A glutamate midway along a helix is the most distinctive residue of this site on EspC, an excreted virulence factor associated with type VII (ESX) secretion in Actinomycetes. Three side chains of the starting nanobody hydrogen-bonded to it. All structures and binding outcomes here were computed, not measured.

Target sequence: MDPALDALRDRLAEIVASPPDNTDELVDTLSGLAKLSNQWSEAIQALRAPTRRLVGPAAAASVSVAARRAEESFIELEITLGDALAAQPRAIRQS

Starting nanobody: QVQLVESGGALVQPGGSLRLSCAASGRTSSINSTRWYRQAPGKEREWVAYITRKNGATLYEDSVKGRFTISRDDARNTVYLQMNSLKPEDTAVYYCAALERYGDDVSLYWGQGTQVTVSS

This is the structural model for those sequences.
């Protein structure tokens, strides 16, 4: 079993079992999930060309749809992350 | 650091159009996405539109969908909000905000806001 894959599964399970309790924890979780969701979308997109070559154009079209759905998830998470950042009690910026 | 300056707010009649600008300066290469918010008097700030730098994908709040268009000009480091078919309920101070990812850090930077008034 790949230890890196196991660690990812355990982290995702922790979010489900014990969701964030404050805005700082929520921002950290959303930031990580948004980044993961973006990387997930890119990984699926990378499958399009080999799927077309090895399986056929109909299968590649299904991969393209999956990549688009993953990108939409990333966008929603990033909008939510921005809202969470705006909600943090300490919103001071140095210039 | 990222600095944002909005412009283009004005008084317009219902049904009119405006284009708002959000000019970015400073560490603009680290901007991941830009969004517009608005705040009407006595109401909470609400998200309006979003554009990602990655590939220009956009999303809109339901009440502005089909009327507002967010776009960007990378050469000028500027994001626009084209507002058509304006209604009195669109009256608000409009703010742009940029989400920056720099290493592991994520920050949200705000402009000063620009007033849009749609008078019946």
């Amino acid at each position: 079993m790949d230890p890196a894959l196991d660690a990812l599964r355990d982290r995702l399970a922790e979010i489900v079992a014990s969701p964030p309790d404050n805005t700082d924890e929520l921002v950290d979780t959303l930031s990580g999930l948004a980044k993961l969701s973006n990387q997930w979308s890119e990984a699926i997109q990378a499958l399009r060309a080999p799927t077309r070559r090895l399986v056929g154009p109909a299968a590649a079209a299904s991969v393209s749809v999956a990549a688009r759905r993953a990108e939409e998830s990333f966008i929603e998470l990033e909008i939510t992350l921005g809202d969470a950042l705006a909600a943090q009690p300490r919103a001071i910026r140095q210039s | 650091q990222v600095q944002l300056v909005e412009s283009g707010g004005a008084l317009v009649q219902p049904g009119g159009s405006l284009r708002l600008s959000c000019a970015a300066s400073g560490r603009t290469s680290s901007i991941n996405s830009t969004r517009w918010y608005r705040q009407a008097p006595g109401k909470e700030r609400e998200w309006v539109a979003y554009i990602t730098r990655k590939n220009g994908a956009t999303l809109y709040e339901d009440s502005v969908k089909g009327r507002f268009t967010i776009s960007r000009d990378d050469a000028r480091n500027t994001v626009y909000l084209q507002m058509n078919s304006l209604k009195p309920e669109d009256t608000a101070v409009y703010y742009c905000a940029a989400l920056e990812r720099y290493g592991d850090d994520v920050s949200l930077y705000w402009g000063q806001g620009t007033q849009v008034t749609v008078s019946s």

Numbering is sequential along each chain, with no antibody scheme. The glutamate, target Glu78, was contacted by binder Ser33 and Arg35 in CDR1 and Tyr50 in CDR2. To either side, CDR2 covered target Ile75 and Ile79, and CDR3 covered target Leu81 and Leu85. Each variant was compared with the baseline, the best design up to that point.

## Variant 1: position 108

Leu108Phe in CDR3 was predicted to destabilize the complex. The leucine had rested against target Gly82, Leu85 and Ala86, whereas the variant could not be placed reliably. A rigid ring may fit poorly so close to the helix, but that is only an inference.

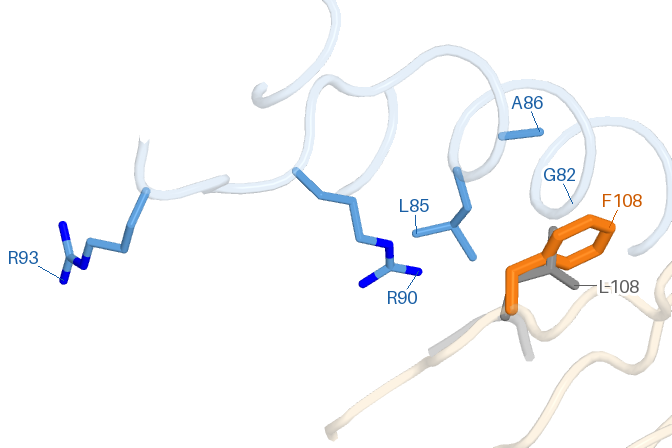
Leu108Phe near target Gly82, Leu85 and Ala86, with the old side chain gray, the new one orange and target residues blue. These views use one predicted model apiece and draw its polar contacts as dashes; only those that persist from model to model count as bonds in the text.

## Variant 2: positions 50 and 107

Tyr50Trp/Ser107Gln was also predicted to be destabilizing. Tyr50 had lain against target Ile75, Glu78 and Ile79 and hydrogen-bonded to the glutamate, while Ser107 in CDR3 only grazed target Leu85. No dependable binding mode emerged. Trading the tyrosine hydroxyl for extra bulk is a plausible cause, though the replacements were not separated.

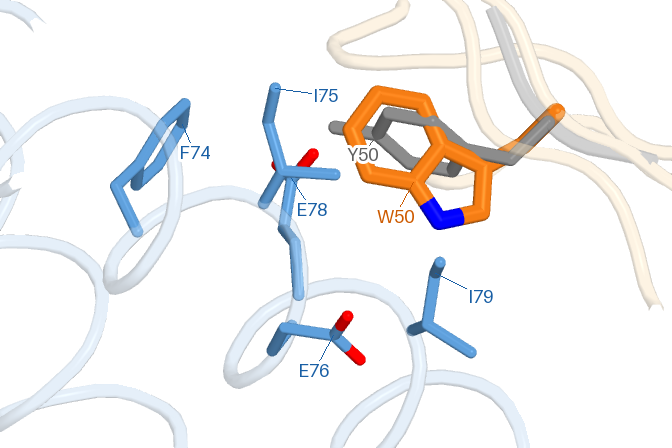
Tyr50Trp, superimposed on the earlier design's pose, beside target Ile75, Glu78 and Ile79.

## Variant 3: positions 32 and 101

Asn32Ser/Arg101Tyr was predicted to stabilize the complex, and both replacements entered the baseline. In CDR1, Asn32 had scarcely reached target Glu78, but serine hydrogen-bonded to it. In CDR3, the arginine's hydrogen bonds to target Ser31 gave way to a tyrosine that lay against target Lys35 and Leu81 and also bonded to Glu78. Binder Leu108 lost contact with target Ala86.

Tyrosine seems to suit this mixed surface because its ring can cover hydrocarbon while its hydroxyl donates to a carboxylate.

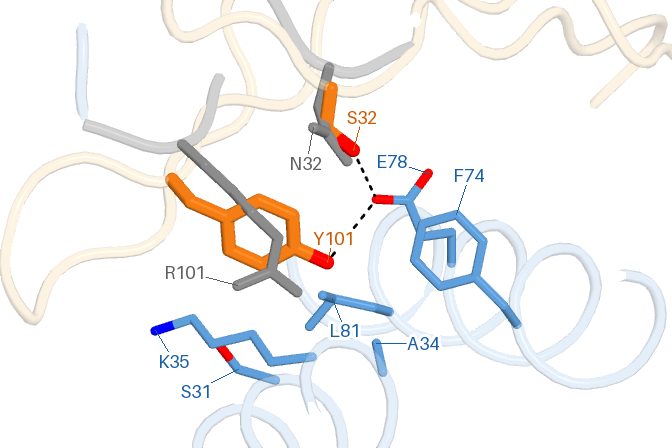
Arg101Tyr and Asn32Ser with target Ser31, Lys35, Glu78 and Leu81.

## Variant 4: positions 50, 59 and 101

For Tyr50Ala/Leu59Tyr/Tyr101Met, the prediction was strong destabilization. Ala50 merely brushed target Ile79, and Tyr59 in CDR2 kept target Ile75 but lost Ile79. Met101 settled against target Ala34, Lys35 and Phe74. Binder Arg35 gained contacts, while Val106 and Leu108 lost some. Removing both tyrosine hydroxyls from target Glu78 probably contributed to the result.

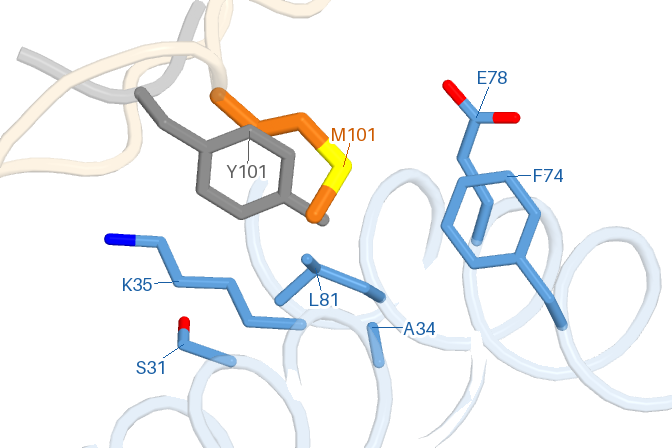
Tyr101Met among target Ala34, Lys35, Phe74 and Glu78.

## Variant 5: positions 54, 57 and 101

Lys54Ser/Ala57Ser/Tyr101Trp was predicted to destabilize the complex greatly. In CDR2, Ser54 gave up the lysine's hydrogen bond to target Asn38 and salt bridge to Glu42, while Ser57 turned a marginal contact with target Glu71 into a hydrogen bond. Trp101 still engaged target Glu78 and Leu81 but leaned on Ser31 instead of Lys35, which paired with binder Asp104. The new contacts apparently did not repay the losses, although no single replacement can be blamed.

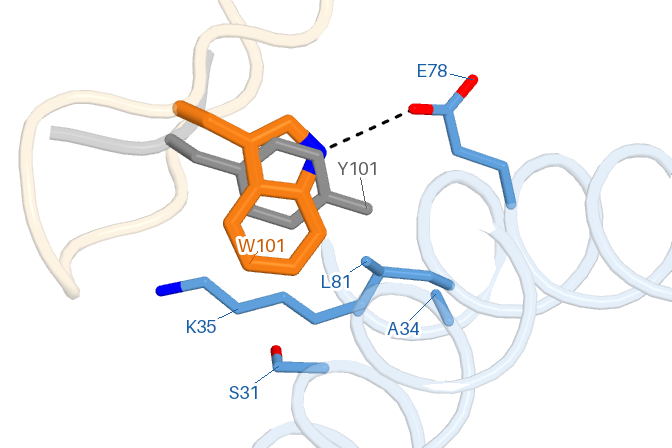
Tyr101Trp beside target Ser31, Lys35, Glu78 and Leu81.

## Variant 6: positions 32, 33 and 99

A large destabilization was predicted for Ser32Phe/Ser33His/Leu99His. Both serines had hydrogen-bonded to target Glu78, and Leu99 in CDR3 had sat against target Glu78 and Leu81. The variant had no trustworthy pose, so it remains a guess that three new rings crowded the glutamate.

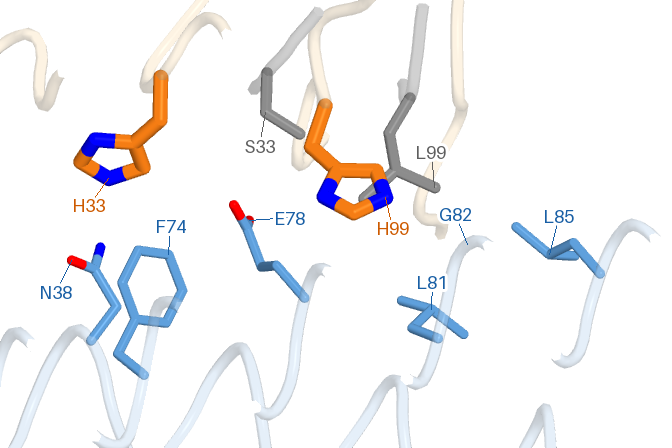
Leu99His and Ser33His near target Phe74, Glu78 and Leu81.

## Variant 7: position 101

Tyr101Arg alone was predicted to destabilize the complex sharply. The restored arginine hydrogen-bonded to target Ser31 and formed a salt bridge with Glu78, but the ring's packing against target Lys35 and Leu81 disappeared, as did binder Ser32's bond to the glutamate. This isolated the tyrosine's value: with Ser32 present, it outperformed a side chain of complementary charge.

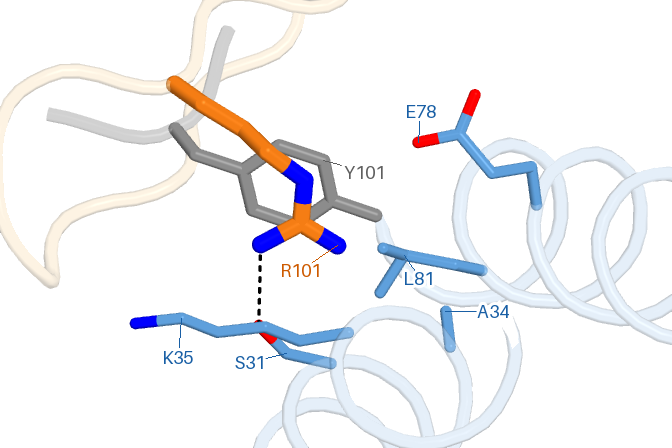
Tyr101Arg with target Ser31, Lys35, Glu78 and Leu81.

## Variant 8: position 101 again

Tyr101Asp likewise brought a large predicted loss of stability. Aspartate formed a salt bridge with target Lys35 but kept neither tyrosine contact with Glu78 and Leu81, and binder Leu99 also came away from that leucine. A short carboxylate probably covers too little surface and may be repelled by the glutamate.

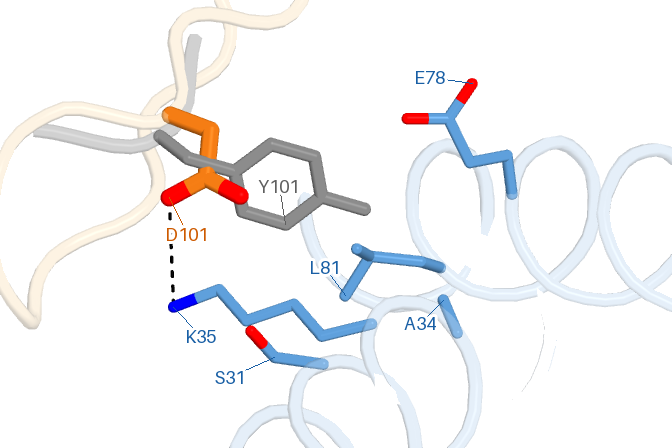
Tyr101Asp near target Lys35, Glu78 and Leu81.

## Variant 9: positions 52 and 101

Thr52Ile/Tyr101Gln was predicted to be strongly destabilizing. Thr52 in CDR2 had only skimmed target Phe74, whereas Tyr101 had engaged target Lys35, Glu78 and Leu81. The new arrangement was too uncertain to read. Loss of the tyrosine would fit the earlier results, but the isoleucine may have contributed.

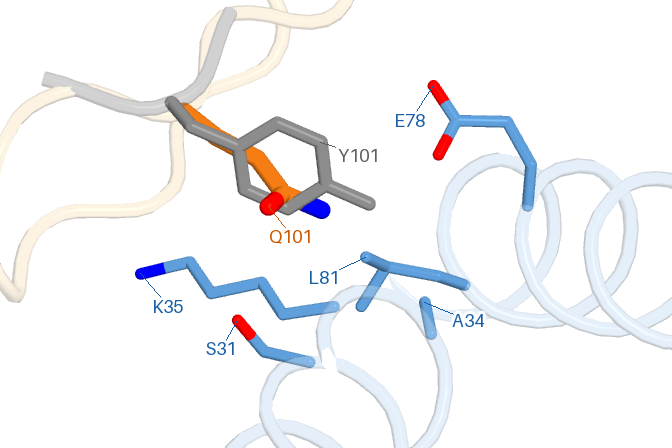
Tyr101Gln beside target Lys35, Glu78 and Leu81.

## Variant 10: position 52

Thr52Arg was predicted to stabilize the complex and was carried forward. Where threonine had hardly reached target Phe74, arginine lay against the ring, hydrogen-bonded to target Asn38 and formed a salt bridge with Glu71. Binder Lys54 stopped packing against target Glu42 but kept its salt bridge. Arginine's length and charged tip likely let one residue serve an aromatic, a polar and an acidic neighbor together.

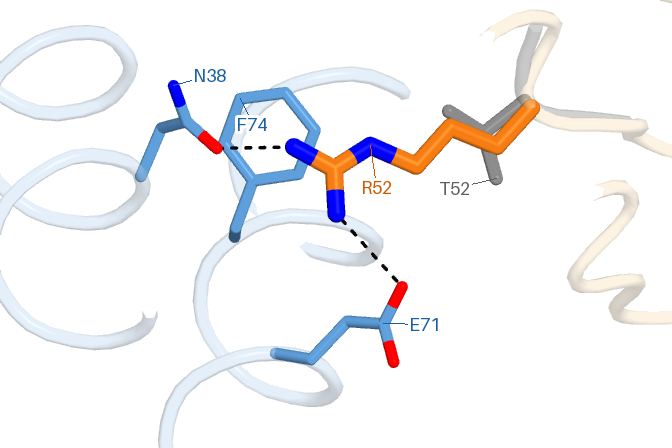
Thr52Arg with target Asn38, Glu71 and Phe74.

## Variant 11: positions 32 and 54

With Ser32Asn/Lys54Ser, the complex was predicted to be less stable. Asn32 preserved the hydrogen bond to target Glu78, but Ser54 found no lasting partner. The missing salt bridge to target Glu42 is therefore the likelier explanation, although Lys54Ser was never tried alone.

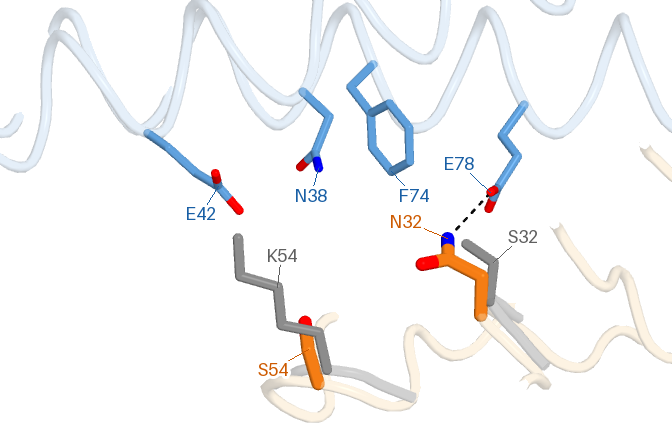
Ser32Asn and Lys54Ser near target Asn38, Glu42 and Glu78.

## Variant 12: positions 52, 54 and 101

Arg52Asn/Lys54Ser/Tyr101Arg was predicted to destabilize the complex severely. Asn52 retained only a faint contact with target Phe74, and the CDR2 salt bridges to target Glu71 and Glu42 both vanished. Arg101 again exchanged ring packing for polar links to target Ser31 and Glu78, while binder Ser32 and Leu99 lost their contacts with Glu78. Several losses probably added up.

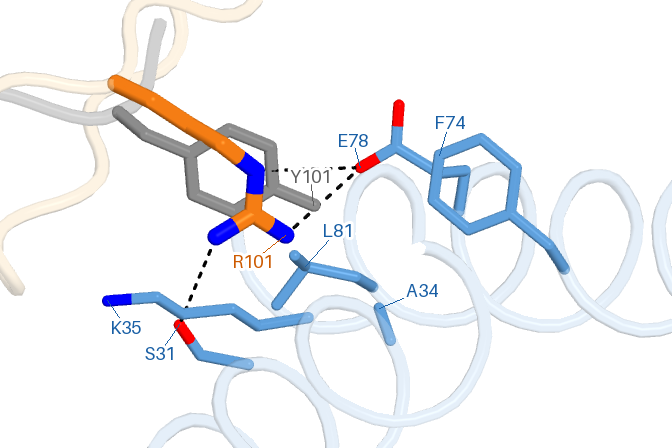
Tyr101Arg among target Ser31, Lys35, Phe74, Glu78 and Leu81.

## Variant 13: positions 34, 54 and 57

Marked destabilization was predicted for Thr34Asp/Lys54Asp/Ala57Pro. Position 34 in CDR1 had no persistent target contact before or after, so contacts cannot explain its part. Asp54 lost the salt bridge to target Glu42 and may have been repelled by it. Pro57 sat more closely against target Glu71 and Ile75 than alanine had, and CDR3 gained contacts, but binder Ser32 and Asn55 lost their hydrogen bonds to target Glu78 and Glu71, respectively.

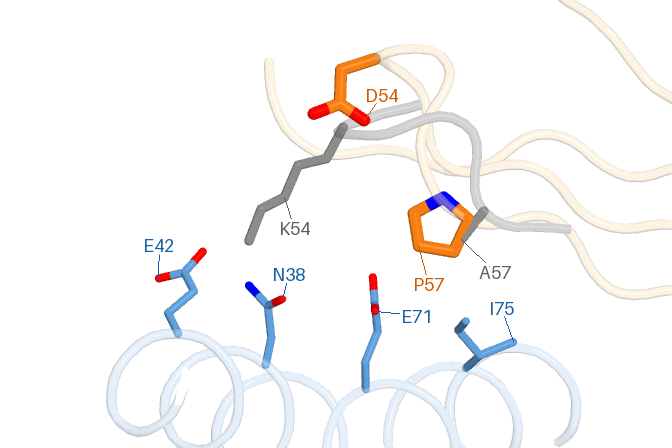
Ala57Pro and Lys54Asp with target Asn38, Glu42, Glu71 and Ile75.

## Variant 14: positions 32, 52 and 59

Ser32Lys/Arg52His/Leu59Met made the modelled complex much less stable. Despite its charge, Lys32 only grazed target Glu78, where serine had made a hydrogen bond. His52 stayed against target Phe74 but lost Asn38 and Glu71. Met59 kept target Ile75 and exchanged Ile79 for Glu72 and Glu76, acids whose charge methionine cannot complement. Any of these changes could have mattered.

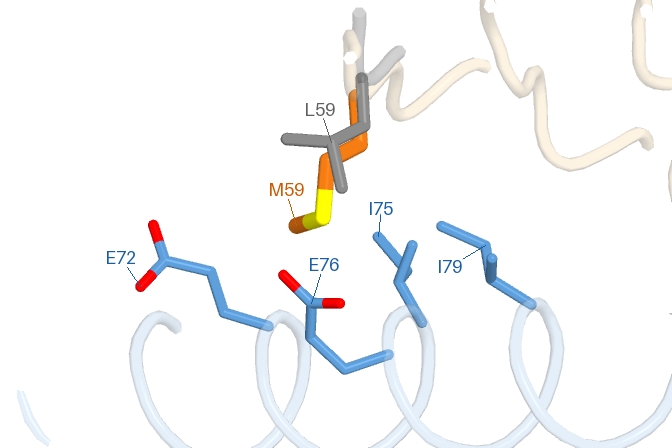
Leu59Met beside target Glu72, Ile75, Glu76 and Ile79.

## Variant 15: positions 52 and 57

Arg52Tyr/Ala57Ser was predicted to destabilize the complex. Tyr52 reproduced the arginine's contacts with target Asn38 and Phe74, but not its salt bridge to Glu71. Ser57 gained a hydrogen bond to that acid, and binder Leu99 came off target Glu78. The result suggests that a neutral hydrogen bond was an incomplete substitute for the charge pair.

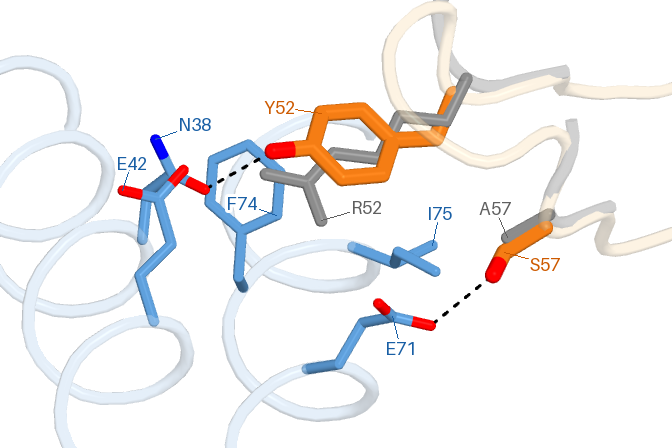
Arg52Tyr and Ala57Ser near target Asn38, Glu71 and Phe74.

## Variant 16: positions 32, 33 and 52

The prediction for Ser32Tyr/Ser33Arg/Arg52Gly was a steep drop in stability. The serines had bonded to target Glu78, and Arg52 had spanned target Asn38, Glu71 and Phe74. No convincing placement was found for the variant. Glycine cannot supply those side-chain contacts, and large residues may not fit where the serines sat.

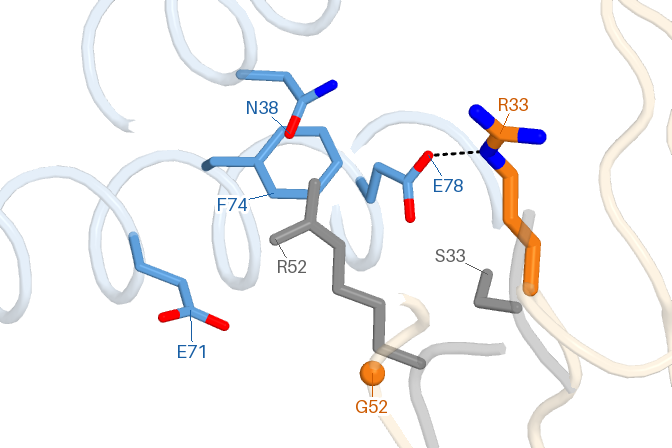
Arg52Gly and Ser33Arg with target Asn38, Glu71, Phe74 and Glu78.

## Variant 17: positions 35, 59 and 99

Arg35Tyr/Leu59Arg/Leu99Ile was predicted to stabilize the complex, and all three replacements were kept. Binder Tyr35 gave up a salt bridge to target Glu78 but retained the hydrogen bond to its backbone and rested on Gly82. Arg59 preserved the leucine's packing against target Ile75 and Ile79 while adding a salt bridge to Glu76. Ile99 held target Glu78 and Leu81 and also reached Leu85.

Elsewhere, binder Tyr37 gained a bond to the backbone of target Asp83, binder Leu108 regained target Ala86, and binder Val106 moved from target Leu81 to Ser31. Adding contacts while preserving most old ones probably helped, but the credit belongs to the set.

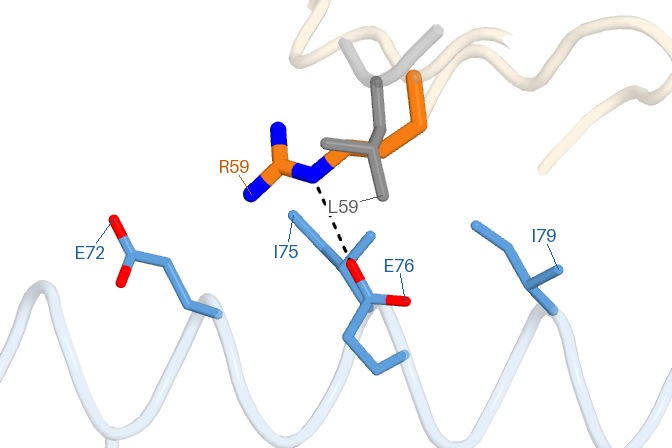
Leu59Arg beside target Glu72, Ile75, Glu76 and Ile79.

## What this target wants

Variant 17 was the best design overall, carrying Asn32Ser/Arg35Tyr/Thr52Arg/Leu59Arg/Leu99Ile/Arg101Tyr. It was predicted to form a far more stable complex than the starting nanobody, with a confidently modelled interface.

Final nanobody: QVQLVESGGALVQPGGSLRLSCAASGRTSSISSTYWYRQAPGKEREWVAYIRRKNGATRYEDSVKGRFTISRDDARNTVYLQMNSLKPEDTAVYYCAAIEYYGDDVSLYWGQGTQVTVSS

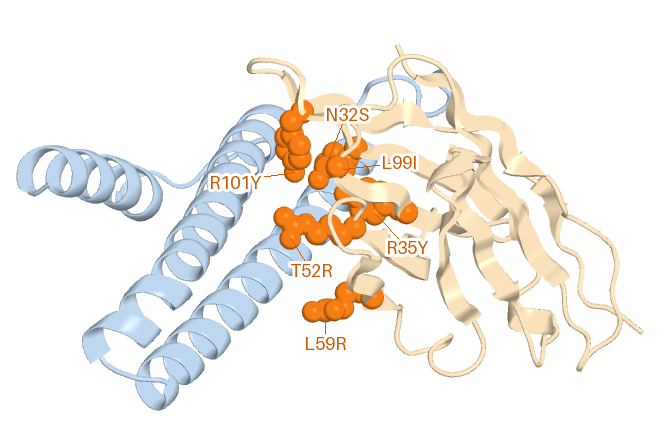
The whole final complex, with the target pale blue, the binder pale orange and side chains that differ from the start as orange spheres.

The predictions favor surrounding target Glu78 with neutral hydroxyls: small serines at binder positions 32 and 33, and tyrosines at 35, 50 and 101 that also cover nearby surface. The evidence is clearest for Tyr101, where single replacements of either charge were much worse despite forming salt bridges.

In CDR2, they favor long, positive side chains, with Arg52, Lys54 and Arg59 meeting target Glu71, Glu42 and Glu76, respectively. Only Arg52 was tested in isolation. The target's nonpolar stretch of Ile79, Leu81, Leu85 and Ala86 was matched by hydrophobic binder residues Trp47, Ile99, Val106, Leu108 and Trp110.

The predictions argue against phenylalanine at binder position 108 and against giving up Tyr101. Less directly, since the replacements came in groups, they also disfavor bulky residues at 32 and 33, replacing Tyr50, and removing the positive charge at 52 or 54.